# Reading the interface of a minibinder against an LprI family protein

Target, a lysozyme inhibitor LprI family protein from Paraburkholderia: MPVTKLIFLSLRNIASTIFLVMASYSAYASTIYSVPFDYKRATPTNIYFSGKTEAEISRFCKTQSHASQADVDACAHRDFEKASAELLKRASEVGNAYKSGDVELEENGQPTAGPYFLKSMAAWADFRDAACYAETYALGEASSRYVEFWDCMTRITKALTNELSSPKD

Starting minibinder, 64 residues: MKLTKEQLKLLLIMAGMSSDITAKIDDDKLDEILDKFGDEDDNISTIAQAIKDYLDKNIDELED

Predicted starting complex, target first:
């Protein structure tokens, strides 16, 4: 084999190796320096869908015809907002019931329940956030990972609403 | 639709505000917040973000 062809083949392999290393380093650096997105600062969906009626948004989110990824993310975020509103309504009813019963507990010199309910809600919110970040980032670079985040938040939020609404058997 | 004081506390907790900060909010301060954000056409994220921003700017008032 001519020396010229052997040198050319060797240089080609070196260039390919350098390119693969640079591509790997870029992906690794992005992953290392990425922070969790702050879901609490996400644009509220009434602002994202400004100018549309609730019925129009509901129809759009069901069909998703020509939806961008940002539109799909906003539809999932909207589901979480609705689930949060339902939990707020139910949790306030439960909290008020505990507060009402605490009057008699205090009169009898017993520990009250209301403060523990509020502590449980705070611990639950921390659990939900951490669990959904974990599930989302375990998916890696999936294009739908923010949809998965909002769906996780919705699922856990609805699960608590259902728990608070279930009669004790 | 107006939030009650109890709904406001729960909203802040569900939005991840610390229980220590929420415990510092007395009833008069809760009434003041509800008077500022009493328009109920806003969605729950808009209300939660606005109240959190207000509290972050006015943290000293929570300790009265």
């Amino acid at each position: 084999m001519p020396v010229t062809k052997l040198i050319f083949l060797s240089l080609r392999n070196i260039a390919s190796t350098i390119f693969l290393v640079m591509a790997s380093y870029s992906a690794y650096a992005s992953t290392i320096y990425s922070v969790p997105f702050d879901y609490k600062r996400a644009t509220p969906t009434n602002i994202y869908f400004s100018g549309k009626t609730e019925a129009e948004i509901s129809r759009f989110c069901k069909t998703q015809s020509h939806a961008s990824q940002a539109d799909v993310d906003a539809c999932a975020h909207r589901d979480f907002e609705k689930a949060s509103a339902e939990l707020l309504k139910r949790a306030s009813e439960v909290g008020n019931a505990y507060k009402s019963g605490d009057v008699e507990l205090e009169e009898n010199g017993q520990p009250t329940a209301g403060p523990y309910f509020l502590k449980s809600m705070a611990a639950w919110a921390d659990f939900r956030d951490a669990a959904c970040y974990a599930e989302t980032y375990a998916l890696g670079e999936a294009s739908s990972r923010y949809v998965e985040f909002w769906d996780c938040m919705t699922r856990i939020t609805k699960a608590l609403t259902n728990e608070l609404s279930s009669p004790k058997d | 639709m107006k939030l009650t004081k109890e709904q406001l506390k729960l909203l802040l907790i569900m939005a991840g505000m610390s229980s220590d900060i929420t415990a510092k909010i007395d009833d008069d301060k809760l009434d003041e917040i509800l008077d500022k954000f009493g328009d109920e056409d806003d969605n729950i994220s808009t209300i939660a973000q606005a109240i959190k921003d207000y509290l972050d700017k006015n943290i000293d008032e929570l300790e009265d």

The site was mostly helical. Binder helix 1 lay across a largely apolar surface formed by target L88, A91, S92, L118, M121 and A122, with K99 at its edge. Binder helix 4 and the loop before it met a more polar region around target E81, N46 and the loop from K40 to P44.

All structures and outcomes here are computed predictions, and real binding may differ. Each change was made to the binder and judged against the template, meaning the best design so far.

## 1. T46V

For binding to the target, T46V was predicted to be detrimental. Binder T46, in helix 4, had rested against target P44 and hydrogen-bonded to target N46, whereas the valine design could not be placed reliably. Valine has nearly the shape of threonine but lacks its hydroxyl, so the lost hydrogen bond was the likely cost.

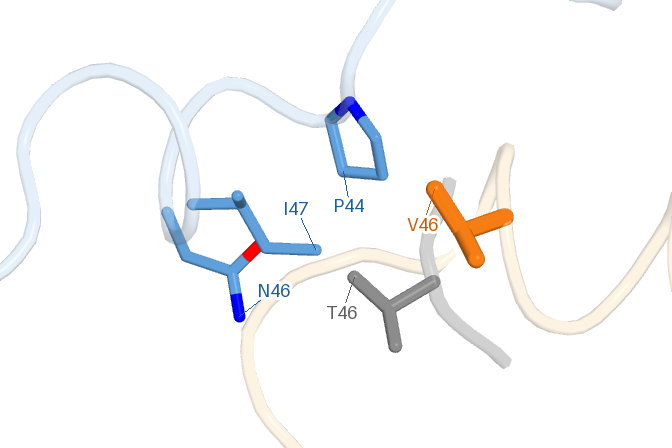
T46V beside target P44, N46 and I47, with the old side chain gray, the new one orange and target residues blue. Throughout, dashed lines are the polar contacts of just the one model drawn; only those that persist from model to model count as bonds in the text.

## 2. T4N

T4N seemed to hurt predicted binding. Binder T4, in the loop before helix 1, had no persistent contact with the target, yet the binding mode became uncertain. The contacts did not explain this; threonine often caps the start of a helix, so the effect may have been on the binder's own structure.

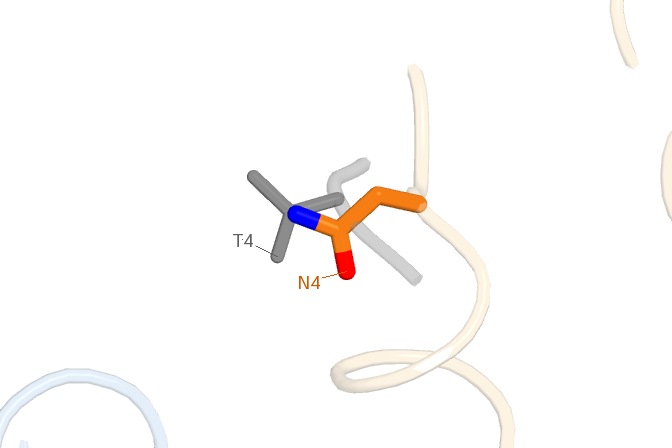
T4N, with no target residue near enough to be drawn.

## 3. L11R

The takeaway for L11R was that modelled binding deteriorated. In helix 1, binder L11 had leaned on target L88, and with arginine no dependable complex emerged. A long, charged side chain was probably a poor replacement in this leucine-to-leucine contact.

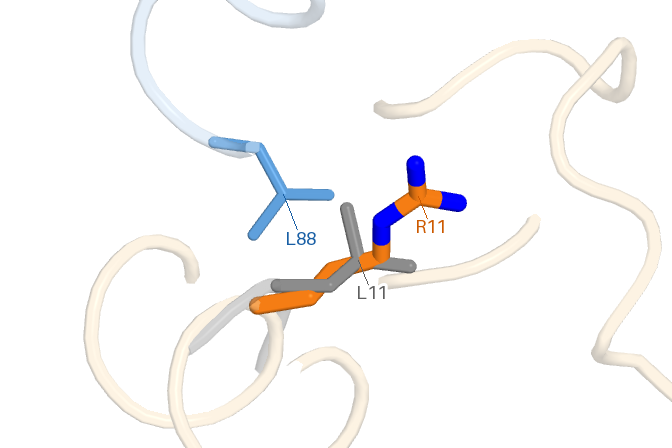
L11R beside target L88.

## 4. A15G

For the A15G design, the expected strength of binding shrank. Binder A15, in helix 1, had only grazed target Y39 and K40, but the glycine design had no well-defined position on the target. With so little contact to lose, I suspect that glycine's flexibility loosened the helix.

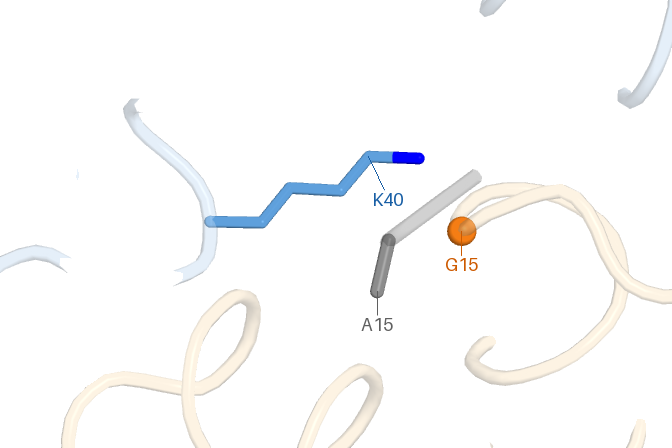
A15G beside target K40.

## 5. I44A

I44A was predicted to be severely detrimental to binding. From helix 4, binder I44 had nestled against target E81, S84 and A85; with alanine, the docking became unreliable. A methyl group presumably could not fill the space that isoleucine had occupied along this target helix.

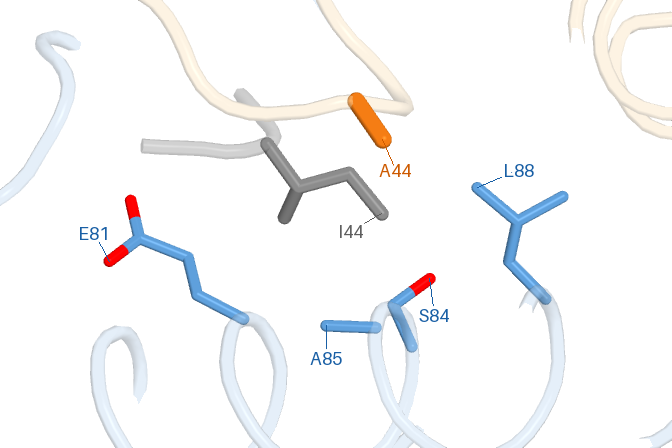
I44A with target E81, S84, A85 and L88.

## 6. I13E

In the prediction, I13E appeared to harm binding. Binder I13, in helix 1, had covered target M121 and A122, and the glutamate design found no convincing fit. A carboxylate is costly to strip of water, and these apolar partners probably offered nothing in return.

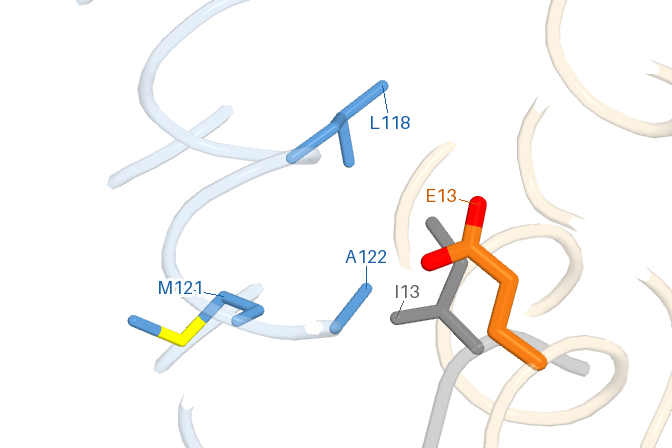
I13E with target L118, M121 and A122.

## 7. Q7E

The upshot of Q7E was that predicted binding improved, and this design became the template. In helix 1, binder E7 lay against target L88 and S92, just as glutamine had. Nearby, binder E6 traded its salt bridge with target K99 for packing against S92 and N96, while binder K9 came close to the like-charged K99. Binder L10 lost contact with target L118, and binder M14 with target S84.

These shifts did not obviously add up to a gain. The new negative charge may have suited nearby target K89, although no salt bridge to it appeared.

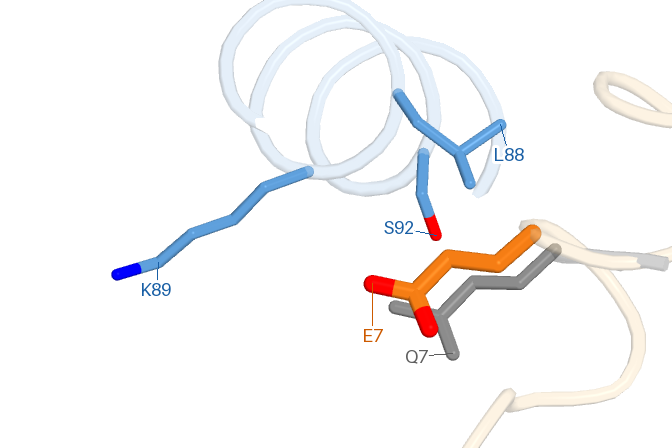
Q7E with target L88, K89 and S92.

## 8. I13M

With I13M, the computed strength of binding fell sharply. In the new template, binder I13 touched target L118 and A122; methionine left the arrangement of the two chains in doubt. Taken with I13E, this suggested that the position needed isoleucine's compact, branched shape as well as its apolar character.

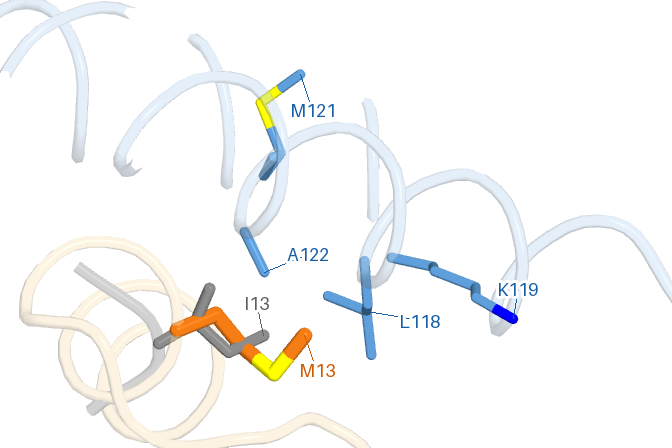
I13M with target L118, K119, M121 and A122.

## 9. E6R

For modelled binding, E6R was strongly detrimental. Binder E6, in helix 1, had lain along target S92, G95 and N96, and the arginine design could not be positioned with any certainty. Reversing the charge near target K99 may have introduced repulsion, and the bulky guanidinium group may also have fitted poorly.

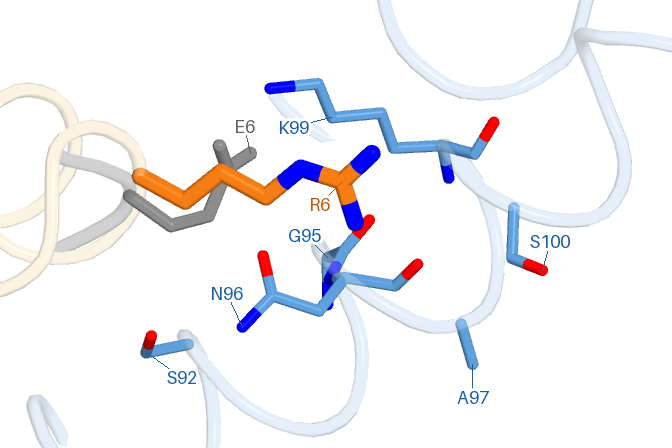
E6R laid onto the earlier design's pose, with target S92, G95, N96, A97, K99 and S100.

## 10. N43L

N43L seemed to hurt predicted binding badly. In the loop before helix 4, binder N43 had touched target N46 and hydrogen-bonded to target E81. The leucine design gave no trustworthy complex. Leucine is of similar size but has no side-chain hydrogen bond donor, so it probably left the target carboxylate facing an apolar group.

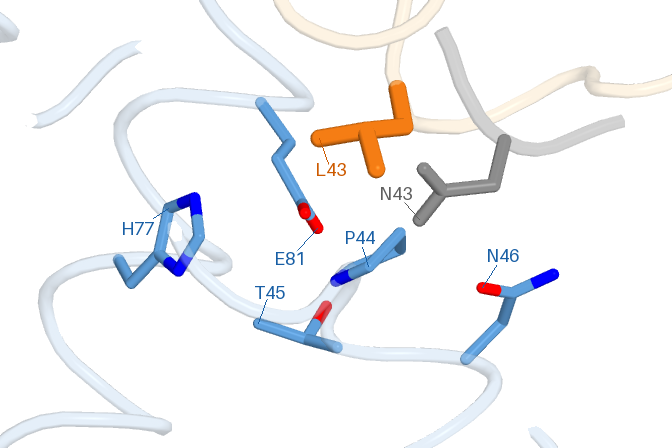
N43L with target P44, T45, N46, H77 and E81.

## 11. M1F

The result for M1F was that expected binding deteriorated. At the binder's N-terminus, methionine had brushed target A85, and phenylalanine made an equally marginal contact with target L88. Binder L10 regained target L118 and binder K9 moved away from target K99, but binder E6 lost target G95, and binder D41 lost its hydrogen bond to target N46. The ring apparently buried too little surface to pay for those losses.

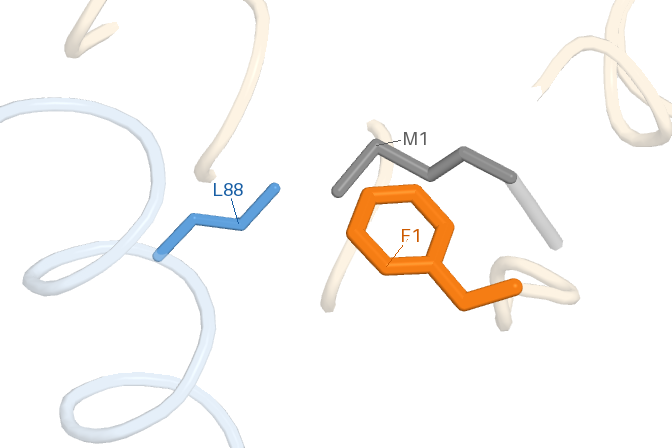
M1F beside target L88, with the old binder laid onto the new pose.

## 12. S45T

For the S45T design, predicted affinity dropped. Binder S45, in helix 4, had fitted against target P44 and E81 and hydrogen-bonded to the latter. Threonine kept a hydroxyl, yet the binder's placement became unclear. Its extra methyl may have crowded the site or turned the hydroxyl away from its partner.

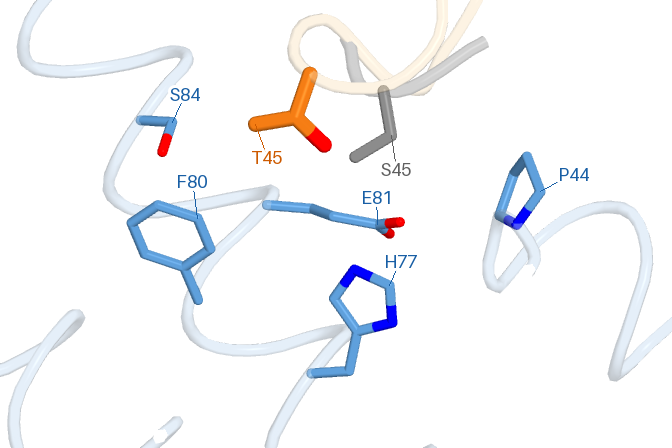
S45T with target P44, H77, F80, E81 and S84.

## 13. L10S

L10S was computed to be highly detrimental to binding. Binder L10 had projected from helix 1 into the patch formed by target L88, A91, S92 and M121. With serine, no reliable interface was found. A small polar side chain would probably leave this mostly hydrophobic surface uncovered.

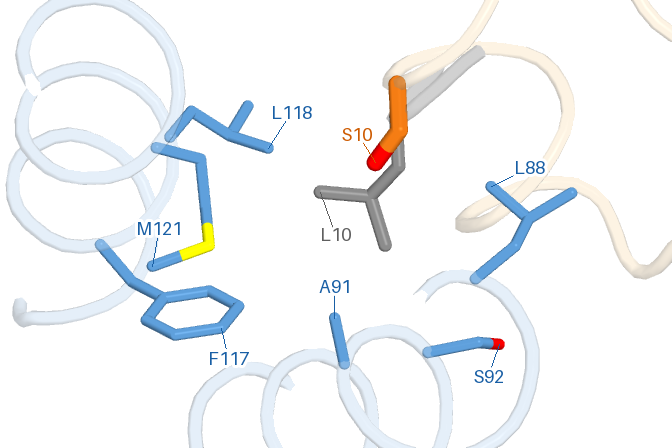
L10S laid onto the earlier design's pose, with target L88, A91, S92, F117, L118 and M121.

## 14. E6M

E6M seemed to help predicted binding, and it joined Q7E in the template. Binder M6 followed target S92, G95 and N96, as glutamate had, and binder M14 picked up a contact with target M121. Glutamate had already lost its salt bridge and was serving as a packing residue. Methionine, flexible and uncharged, plausibly did that job at a lower desolvation cost, without the positive charge that arginine had brought.

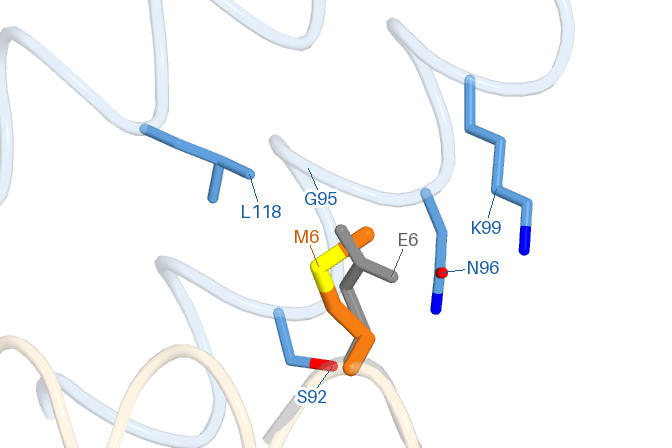
E6M with target S92, G95, N96, K99 and L118.

## 15. L10P

The takeaway for L10P was that modelled binding deteriorated greatly. In this template, binder L10 met target A91, S92, L118 and M121, whereas the proline design had no credible docked position. Proline lacks both leucine's reach and a backbone NH, so it likely distorted helix 1 as well as vacating the patch.

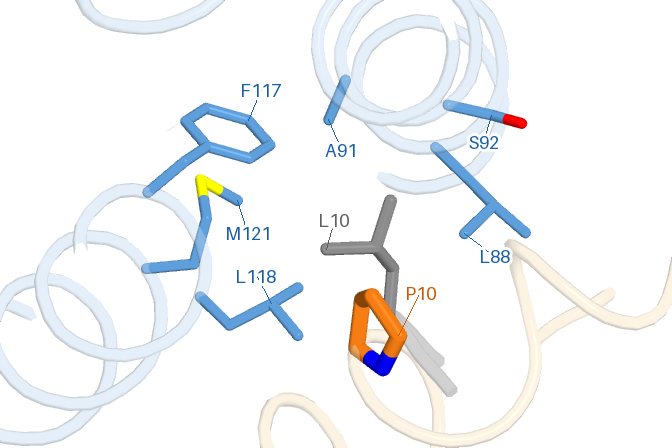
L10P laid onto the earlier design's pose, with target L88, A91, S92, F117, L118 and M121.

## 16. L10F

For the L10F design, the predicted strength of binding grew, and the change was carried forward. Binder F10 kept leucine's contacts with target A91, S92, L118 and M121 and also reached target F117. Binder M6 gained target K99, and binder Q49 and K52 settled against target K40, while binder M14 lost target M121 and binder I44 lost target A85.

The aromatic ring probably filled the hydrophobic patch more completely. That reading also fitted the poor showing of the smaller serine and proline.

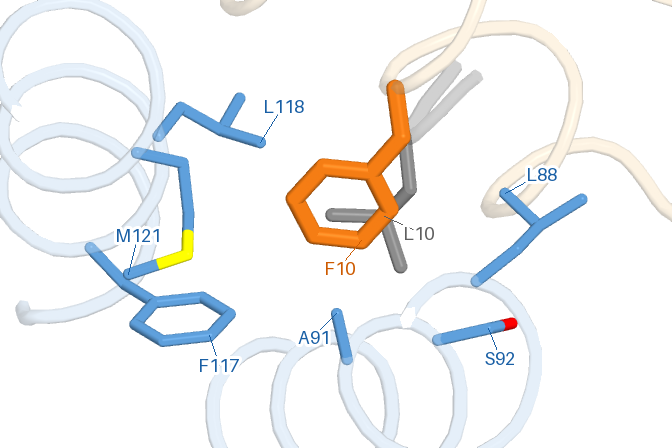
L10F with target L88, A91, S92, F117, L118 and M121, with the old binder laid onto the new pose.

## The resulting design

The best design combined E6M, Q7E and L10F. Its interface was modelled with confidence, and it was predicted to bind far better than the starting design.

Final sequence: MKLTKMELKFLLIMAGMSSDITAKIDDDKLDEILDKFGDEDDNISTIAQAIKDYLDKNIDELED

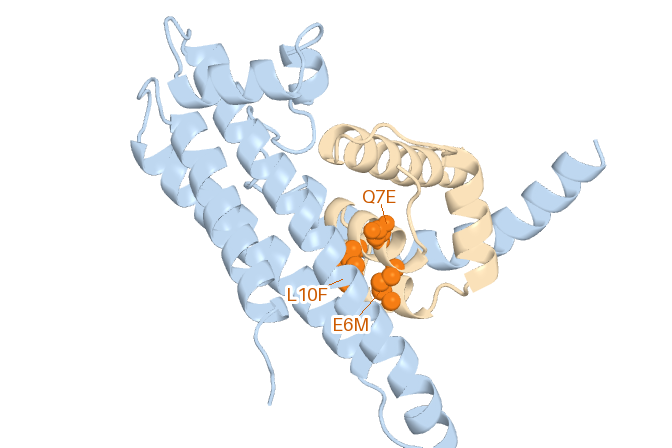
The whole final complex, with the target pale blue, the binder pale orange and side chains that differ from the start as orange spheres.

## What this target wants from a binder

Along binder helix 1, the predictions favored well-fitted apolar side chains: phenylalanine at 10 reaching target F117, leucine at 11 against target L88, and isoleucine at 13 over target L118 and A122. At the edge of that patch they favored methionine at 6, tested only alongside E7, and glutamate at 7, for less clear reasons.

Around helix 4, they favored small hydrogen-bonding residues, with binder N43 and S45 engaging target E81 and the bulkier I44 packed between them in sequence. Threonine was preferred to valine at 46. In the final model, binder Q49 also hydrogen-bonded to the backbone of target K40 and A42, binder D53 and D56 formed salt bridges with target R41, and binder D27 paired with target K99, though none of these was tested by a change.

The predictions argued against shrinking binder positions 10 or 44, placing arginine at 6 or 11, using glutamate or methionine at 13, or putting glycine or proline into helix 1. They also disfavored leucine at 43, an extra methyl at 45, and both M1F and T4N, even though those N-terminal positions made little contact with the target.